# Reshaping an antibody interface against a phage tail assembly protein

The target was a phage tail assembly protein from Actinomycetes, possibly a single domain of it. Its site was largely helical, mixing methionines and aromatic side chains with charged residues.

Target sequence: MATSKKTHKDHLPADGENLVIETAAGDVSIPRFKPKAGLIRKNRHLSEMDLMFTMLEHFADDEALSVIDELGPEDLADFFKQWQELSGANLGE

Starting antibody Fv: VH: EVQLQQSGAELVKPGASVKLSCTASGFTSTYHYDHWVKQRPEQGLEWIGRIFSGVDDTKYDPKFQGKATITADTSSNSAYLQLSSLTSEDTAVYYCSRFELFIMHSYWGQGTLVTVSA VL: DIQMTQSPSSLSASLGGKVTITCKASQDIYFSIAWYQHKPGKGPRLLIHYAYFLQPGIPSRFSGSGSGRDYSFSISNLEPEDIATYYCLQAYGNYTFGGGTKLEIK

Computed backbone of the complex, before any changes:
Amino acid sequence: MATSKKTHKDHLPADGENLVIETAAGDVSIPRFKPKAGLIRKNRHLSEMDLMFTMLEHFADDEALSVIDELGPEDLADFFKQWQELSGANLGE
Amino acid sequence: EVQLQQSGAELVKPGASVKLSCTASGFTSTYHYDHWVKQRPEQGLEWIGRIFSGVDDTKYDPKFQGKATITADTSSNSAYLQLSSLTSEDTAVYYCSRFELFIMHSYWGQGTLVTVSA
Amino acid sequence: DIQMTQSPSSLSASLGGKVTITCKASQDIYFSIAWYQHKPGKGPRLLIHYAYFLQPGIPSRFSGSGSGRDYSFSISNLEPEDIATYYCLQAYGNYTFGGGTKLEIK
Repeated sequence: MATSKKTHKDHLPADGENLVIETAAGDVSIPRFKPKAGLIRKNRHLSEMDLMFTMLEHFADDEALSVIDELGPEDLADFFKQWQELSGANLGE
Repeated sequence: EVQLQQSGAELVKPGASVKLSCTASGFTSTYHYDHWVKQRPEQGLEWIGRIFSGVDDTKYDPKFQGKATITADTSSNSAYLQLSSLTSEDTAVYYCSRFELFIMHSYWGQGTLVTVSA
Repeated sequence: DIQMTQSPSSLSASLGGKVTITCKASQDIYFSIAWYQHKPGKGPRLLIHYAYFLQPGIPSRFSGSGSGRDYSFSISNLEPEDIATYYCLQAYGNYTFGGGTKLEIK
């Protein structure tokens, strides 16, 4: 299997292509976090953390979730930070 | 980074209403929670309620139902707490807090003192 | 309504030591607990979210643990700046703060 290319803020993939985020438990391939309003509205009643995991489960496939499930607390927080940054980062174009 | 600036201290009479504001500056997101927290003199922190931005969903602690009304204005990046039918029990410092979705970080305002005095 | 019982109400400890603060919920809260530091004249500071997620910029000497109804928060290698009041907050339902723990360093 060819190795995944880690996503960098200087070289984001095309729209519609997954980000690749390096974690302590391996690489995670996941779409940009760009939820449509309906997804947020339908889940507005959830606690803060339940909403975050609901969003994660919406965007991540089973392979991504298996890696994420192995992360400790600090590594999980770092994953969310990277996911948000790479999803909304300004391109240096 | 996000900074929360709260409105100034209030001195009000029993039975009146007051509206406190909390305005965010810096990085902002459409997916965040704005909370209000009360601390009476030499007492602990009490959560009042919160509003989920962009969809105006609110939740309140039952003891503040009918007392507190939380609103938001996305165009000014502000949240508001209105307190009605003020009594001496409402004398407190009121904090606003913003929880930014996905960075799992809260920002806090400096607090607003409300003094209810006859 | 979910009640949070925080213990102890006050603590005294030595520099470089370790302290542990506990919170017990009136029902299972499924890791939906946060820990705050509060110093006079400042807004509260979030240290740990979802029982053990350390917030950005918070030193690793702060930690959280627990499950079900029983949760703990610890500070190791105590420093003078750790003098504060600490609160747990449950976020499973409508939020409830614990009663607080005043930390003194002797």

All structures and outcomes here were computed from a model, so they are plausible but unmeasured. Numbering runs sequentially along each chain, not by an antibody scheme. Each mutant was built on and compared with the best design so far, called the incumbent.

## Mutant 1

Heavy-chain Y33→M/H35→N with light-chain Y52→E was predicted to loosen the binder's hold, so the starting design remained the incumbent. In CDR-H1, Y33 had hydrogen-bonded to the backbone of target L46, and H35 to target E48, while Y52 in CDR-L2 lay against target P73. The mutant could not be placed reliably, leaving its contacts unknown.

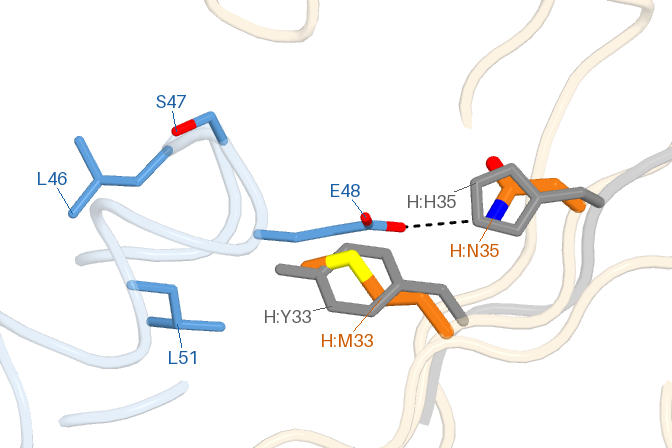
Heavy-chain Y33→M/H35→N near target L46, E48 and L51, with old side chains gray, new ones orange and target residues blue. Dashes in these pictures mark polar contacts in a single prediction; a bond that most other predictions lack is treated as absent in the text.

## Mutant 2

For heavy-chain F102→M/M104→Q, predicted binding persisted about unchanged, and the incumbent stayed. In CDR-H3, M102 kept the phenylalanine's contacts with target F33, W83 and Q84 but lost M52, M55 and F80. Heavy-chain Q104 retained only target M52. The thinner packing apparently cost little.

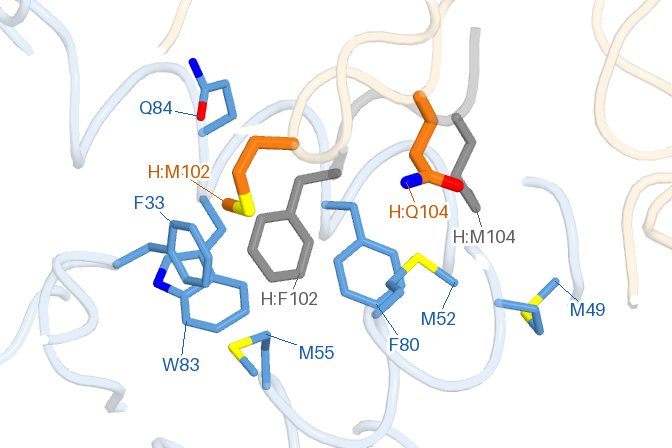
Heavy-chain F102→M/M104→Q among target F33, M52, F80 and W83.

## Mutant 3

Carrying heavy-chain G54→I/F102→M and light-chain L54→R, the binder was expected to attach more firmly, and it became the incumbent. In CDR-H2, I54 grazed target I40, where glycine had made no lasting contact. Heavy-chain M102 nestled against target F33, M52, W83 and Q84, while R54 in CDR-L2 found no steady partner. Flexible methionine may have suited this hydrophobic patch better than a rigid ring, though no change was tested alone.

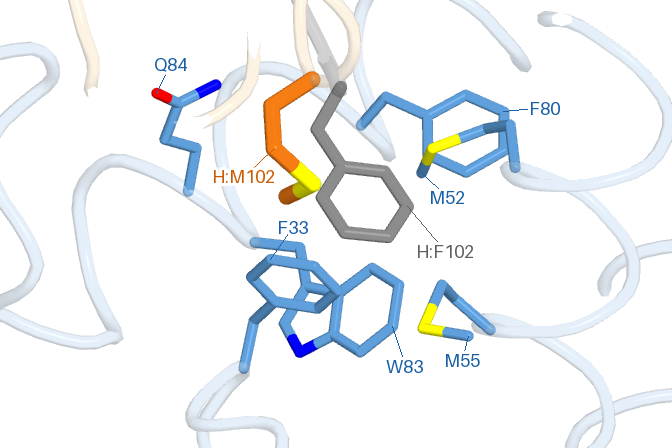
Heavy-chain F102→M beside target F33, M52, W83 and Q84.

## Mutant 4

Modelled binding under heavy-chain Y33→I/M102→F was impaired, and the mutant was dropped. Heavy-chain I33 touched target E48, as the tyrosine had. The restored phenylalanine regained target M55 and F80, so broader contact did not guarantee a better design, and the contacts offered no clear cause.

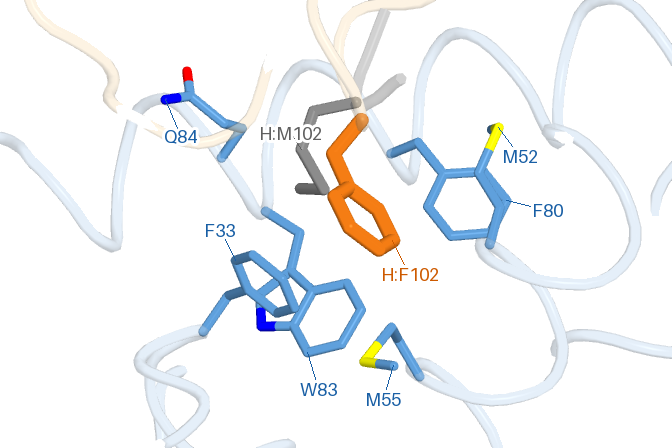
Heavy-chain M102→F among target F33, M55, F80 and W83.

## Mutant 5

Heavy-chain V55→W with light-chain Y50→Q left the predicted hold looser than the incumbent's, and was discarded. In CDR-H2, tryptophan added target R41 to the valine's partners, I40 and R44. In CDR-L2, glutamine gave up the tyrosine's packing against target M49 and F53 and only brushed A77. The binder also shifted on the target, perhaps through added bulk or lost aromatic support.

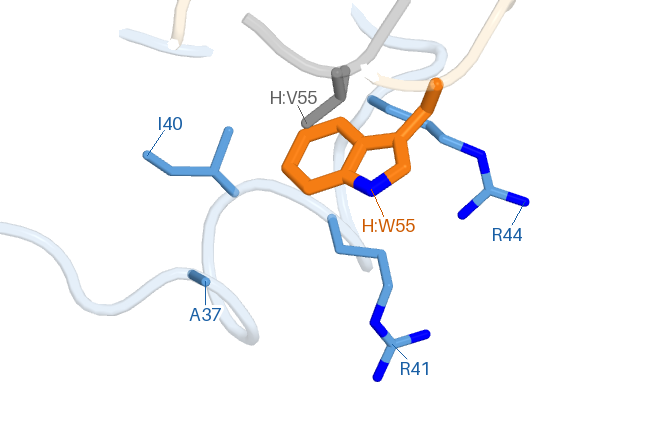
Heavy-chain V55→W near target I40, R41 and R44.

## Mutant 6

For heavy-chain T28→R/Y31→N with light-chain R54→H, computed binding deteriorated sharply, so the incumbent stood. In CDR-H1, position 28 lost its backbone hydrogen bond to target G92. Heavy-chain Y31 had covered target F33, P35 and I40, whereas asparagine scarcely reached I40, probably being too small and polar for that surface. Light-chain position 54 still made no steady contact.

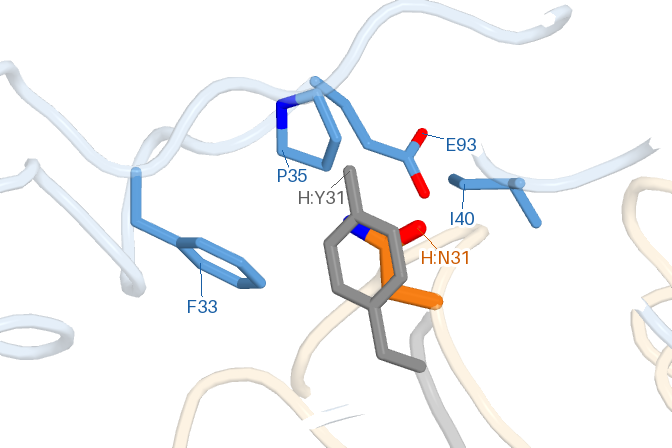
Heavy-chain Y31→N beside target F33, P35 and I40.

## Mutant 7

With heavy-chain Y31→F/I103→Y and light-chain S32→H, the binder was predicted to attach more firmly, making this the new incumbent. Heavy-chain F31 kept the tyrosine's partners without its hydroxyl. In CDR-H3, Y103 turned glancing contact into packing against target K81 and Q84, with a hydrogen bond to Q84. In CDR-L1, H32 gained a hydrogen bond to target S47. Longer reach at both positions plausibly helped.

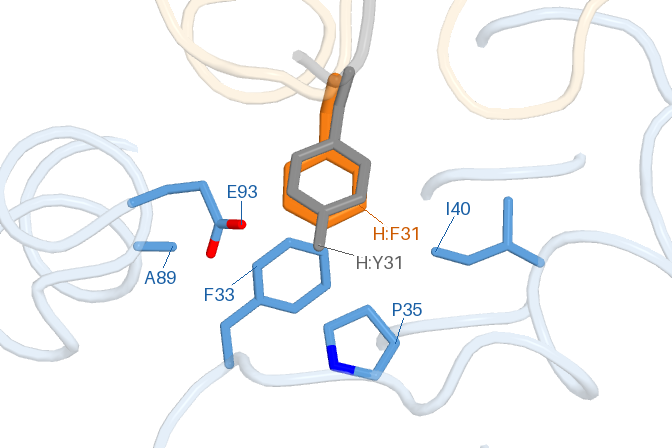
Heavy-chain Y31→F beside target F33, P35 and I40.

## Mutant 8

Predicted binding under heavy-chain F52→G and light-chain F53→H/Y95→A was severely impaired, and none was kept. Glycine removed the CDR-H2 ring that had rested on target I40 and L51. In CDR-L2, H53 kept target A77 but lost P73 and L76, and in CDR-L3, A95 gave up a hydrogen bond to target E48. Uncovering hydrophobic surface likely contributed.

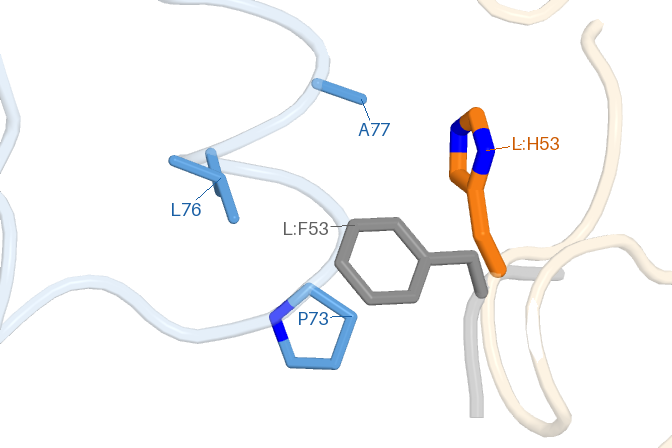
Light-chain F53→H near target P73, L76 and A77.

## Mutant 9

Heavy-chain V55→W with light-chain Y92→Q made the modelled hold much looser, leaving the incumbent in place. Tryptophan gained target A37 but lost R44, while position 92 in CDR-L3 remained at the margin near target S47. Tryptophan had now appeared in two weaker mutants, suggesting that heavy-chain position 55 preferred a compact side chain.

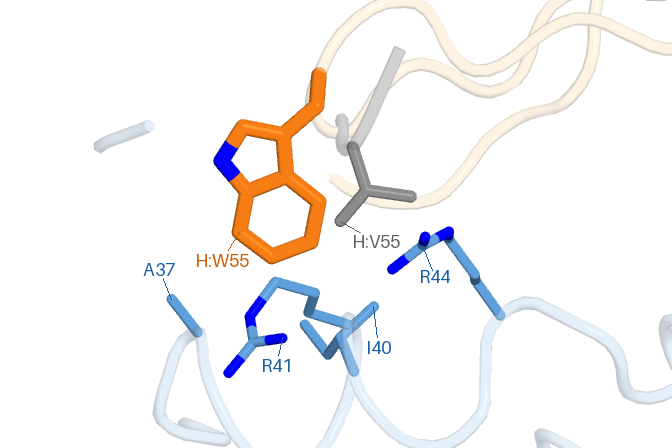
Heavy-chain V55→W among target A37, I40, R41 and R44.

## Mutant 10

For heavy-chain K59→F with light-chain Y92→D/Y95→N, binding was expected to deteriorate greatly, and the mutant was set aside. In CDR-H2, F59 lost the lysine's hydrogen bond to the backbone of target H45, and light-chain N95 no longer reached target E48. Light-chain D92 brought a negative charge close to target D50, probably adding repulsion.

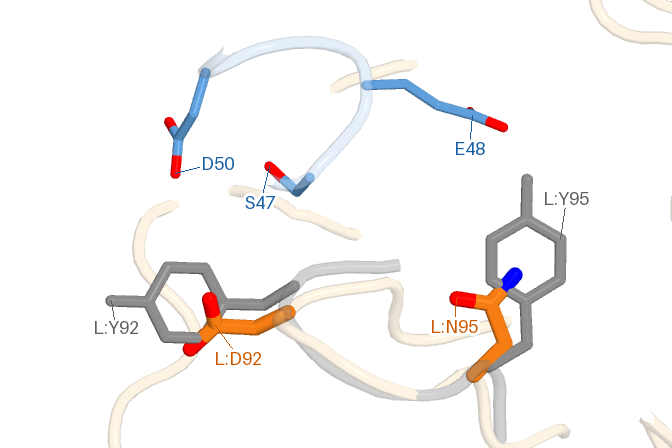
Light-chain Y92→D/Y95→N near target S47, E48 and D50.

## Mutant 11

Carrying heavy-chain F52→Y/F99→Y and light-chain Y52→I, the binder was predicted to attach far less firmly, so the incumbent stayed. Heavy-chain Y52 traded target I40 for R44, Y99 in CDR-H3 remained against target E48, and light-chain I52 lost target P73. The new hydroxyls may have been costly to bury, but the contacts did not fully explain so large a drop.

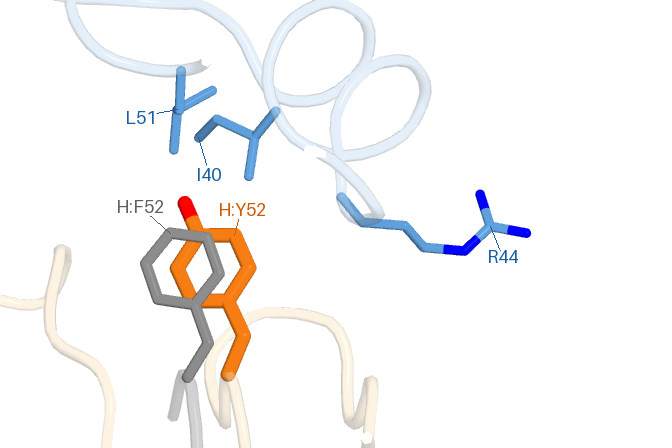
Heavy-chain F52→Y beside target I40, R44 and L51.

## Mutant 12

Computed binding under heavy-chain F31→M/V55→D was strongly impaired, and both changes were dropped. Methionine kept target F33 and I40 but lost P35. Aspartate formed a salt bridge with target R44 in place of the valine's packing against I40, R41 and R44. An exposed charge pair competes with water, and may not have repaid the lost nonpolar contact.

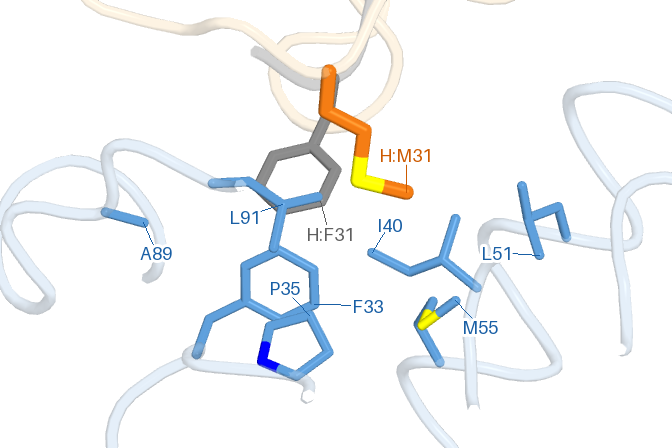
Heavy-chain F31→M near target F33, P35 and I40.

## Mutant 13

Heavy-chain F52→I with light-chain Y50→H/Y52→F loosened the predicted hold, and was not retained. Isoleucine merely skimmed target I40 and R44, losing L51. Light-chain H50 kept target M49 but lost target F53, and light-chain F52 came away from target P73. Hydrophobicity alone seemed insufficient at heavy-chain position 52, where the ring reached further.

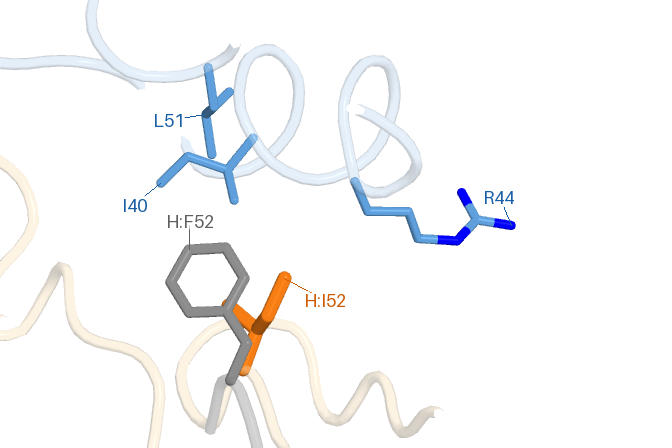
Heavy-chain F52→I beside target I40, R44 and L51.

## Mutant 14

For light-chain H32→N/Y92→G, modelled binding deteriorated, and the incumbent stood. Asparagine preserved the hydrogen bond to target S47 and added one to D50, while glycine lost the tyrosine's faint contact with both. The extra bond may not have offset the smaller side chains or a more flexible CDR-L3.

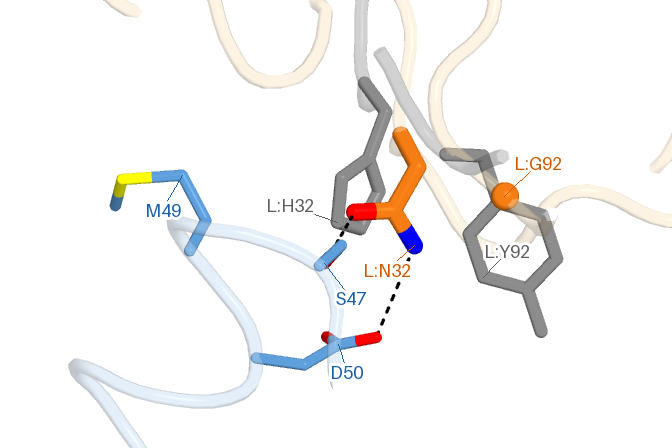
Light-chain H32→N/Y92→G near target S47, M49 and D50.

## Mutant 15

With heavy-chain T28→V and light-chain Y92→L, the binder was expected to attach about as firmly as the incumbent, which stayed. Neither threonine nor valine engaged the target steadily in this background, and leucine brushed target S47 and D50 as tyrosine had. Both positions appeared peripheral.

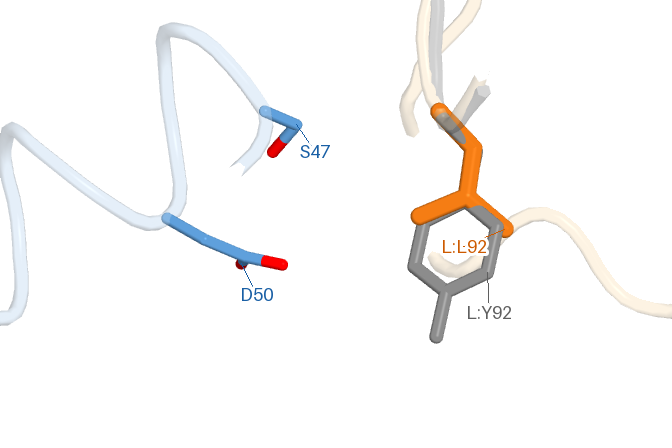
Light-chain Y92→L beside target S47 and D50.

## Mutant 16

Predicted binding under heavy-chain Y33→I and light-chain F53→I was improved, and this mutant became the incumbent. Heavy-chain I33 stayed against target E48, while light-chain I53 kept target P73 and A77 but lost L76. Heavy-chain F31 exchanged target P35 for L51. These contacts did not clearly explain the gain, and because Y33→I had also appeared in the weaker mutant 4, its accompanying changes probably mattered.

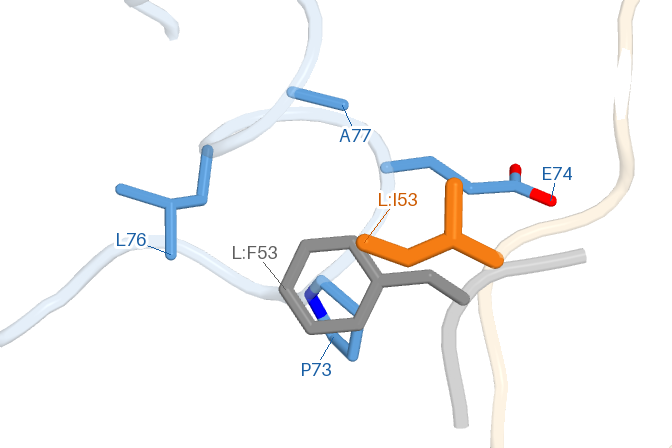
Light-chain F53→I near target P73, L76 and A77.

## Mutant 17

Heavy-chain M104→Q with light-chain A51→L/Y95→N left the computed hold about as it was, and was not adopted. Glutamine kept target A77 and F80 but lost M49 and M52, while position 51 in CDR-L2 stayed off the interface. Light-chain N95 lost the hydrogen bond to target E48, suggesting that this bond was dispensable here.

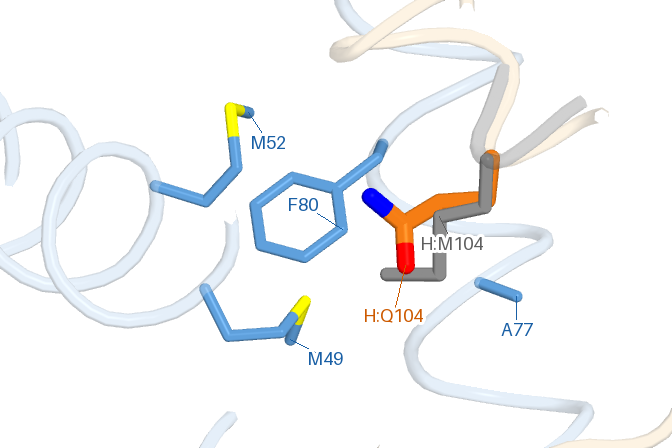
Heavy-chain M104→Q among target M49, M52, A77 and F80.

## Mutant 18

For heavy-chain I33→Q/M102→A with light-chain I53→G, predicted binding deteriorated steeply, and the incumbent remained. Alanine lost the methionine's contacts with target F33, F80 and W83, keeping only Q84. Glutamine just grazed target E48 and L51, and glycine hardly met target P73. Stripping hydrophobic bulk from all three positions was the likely cause.

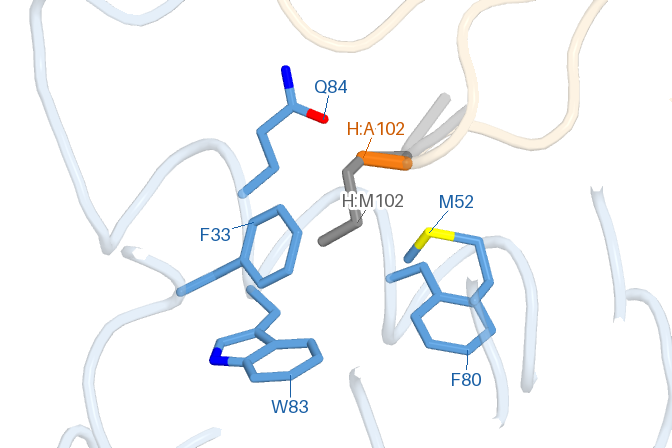
Heavy-chain M102→A among target F33, F80, W83 and Q84.

## The final design and what the target favored

Mutant 16 was the best overall, predicted to bind far better than the start. It carried heavy-chain Y31→F/Y33→I/G54→I/F102→M/I103→Y and light-chain S32→H/F53→I/L54→R.

Final sequence: VH: EVQLQQSGAELVKPGASVKLSCTASGFTSTFHIDHWVKQRPEQGLEWIGRIFSIVDDTKYDPKFQGKATITADTSSNSAYLQLSSLTSEDTAVYYCSRFELMYMHSYWGQGTLVTVSA VL: DIQMTQSPSSLSASLGGKVTITCKASQDIYFHIAWYQHKPGKGPRLLIHYAYIRQPGIPSRFSGSGSGRDYSFSISNLEPEDIATYYCLQAYGNYTFGGGTKLEIK

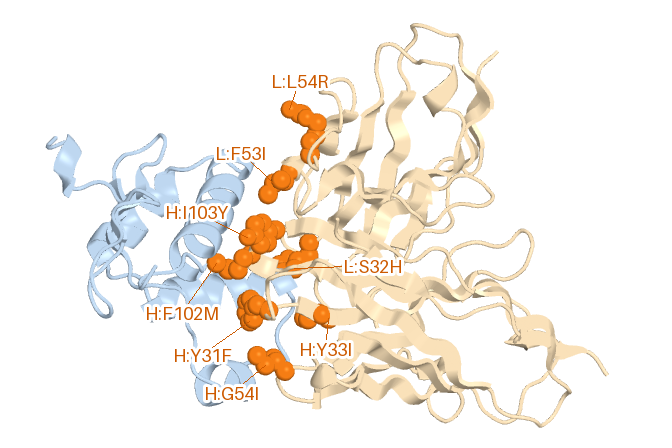
The final complex, with the target pale blue, the binder pale orange and side chains that differ from the start as orange spheres.

Because changes came in groups, each preference remained an inference. The predictions favored a hydrophobic heavy-chain core: an aromatic ring at 31 against target F33, phenylalanine at 52 over target I40 and L51, and aliphatic residues at 54 and 55 beside target I40. In CDR-H3, they favored methionine at 102 against target F33, F80 and W83, and tyrosine at 103 along target K81 and Q84.

Light-chain support came from Y50 over target M49 and F53, Y52 and I53 against target P73, and H32 hydrogen-bonded to target S47. In the final model, heavy-chain H35, D57 and K59 made polar contacts with target E48, R44 and H45 respectively, and light-chain R54 paired with target E74. Heavy-chain 104 and light-chain 95 could tolerate polar amides.

The predictions disfavored mutants that shrank heavy-chain 31 or 52, cut heavy-chain 102 to alanine, put tryptophan or aspartate at heavy-chain 55, or placed an acid beside target D50. Overall, they favored well-fitted nonpolar side chains over sheer bulk or polar bonds gained at the expense of packing.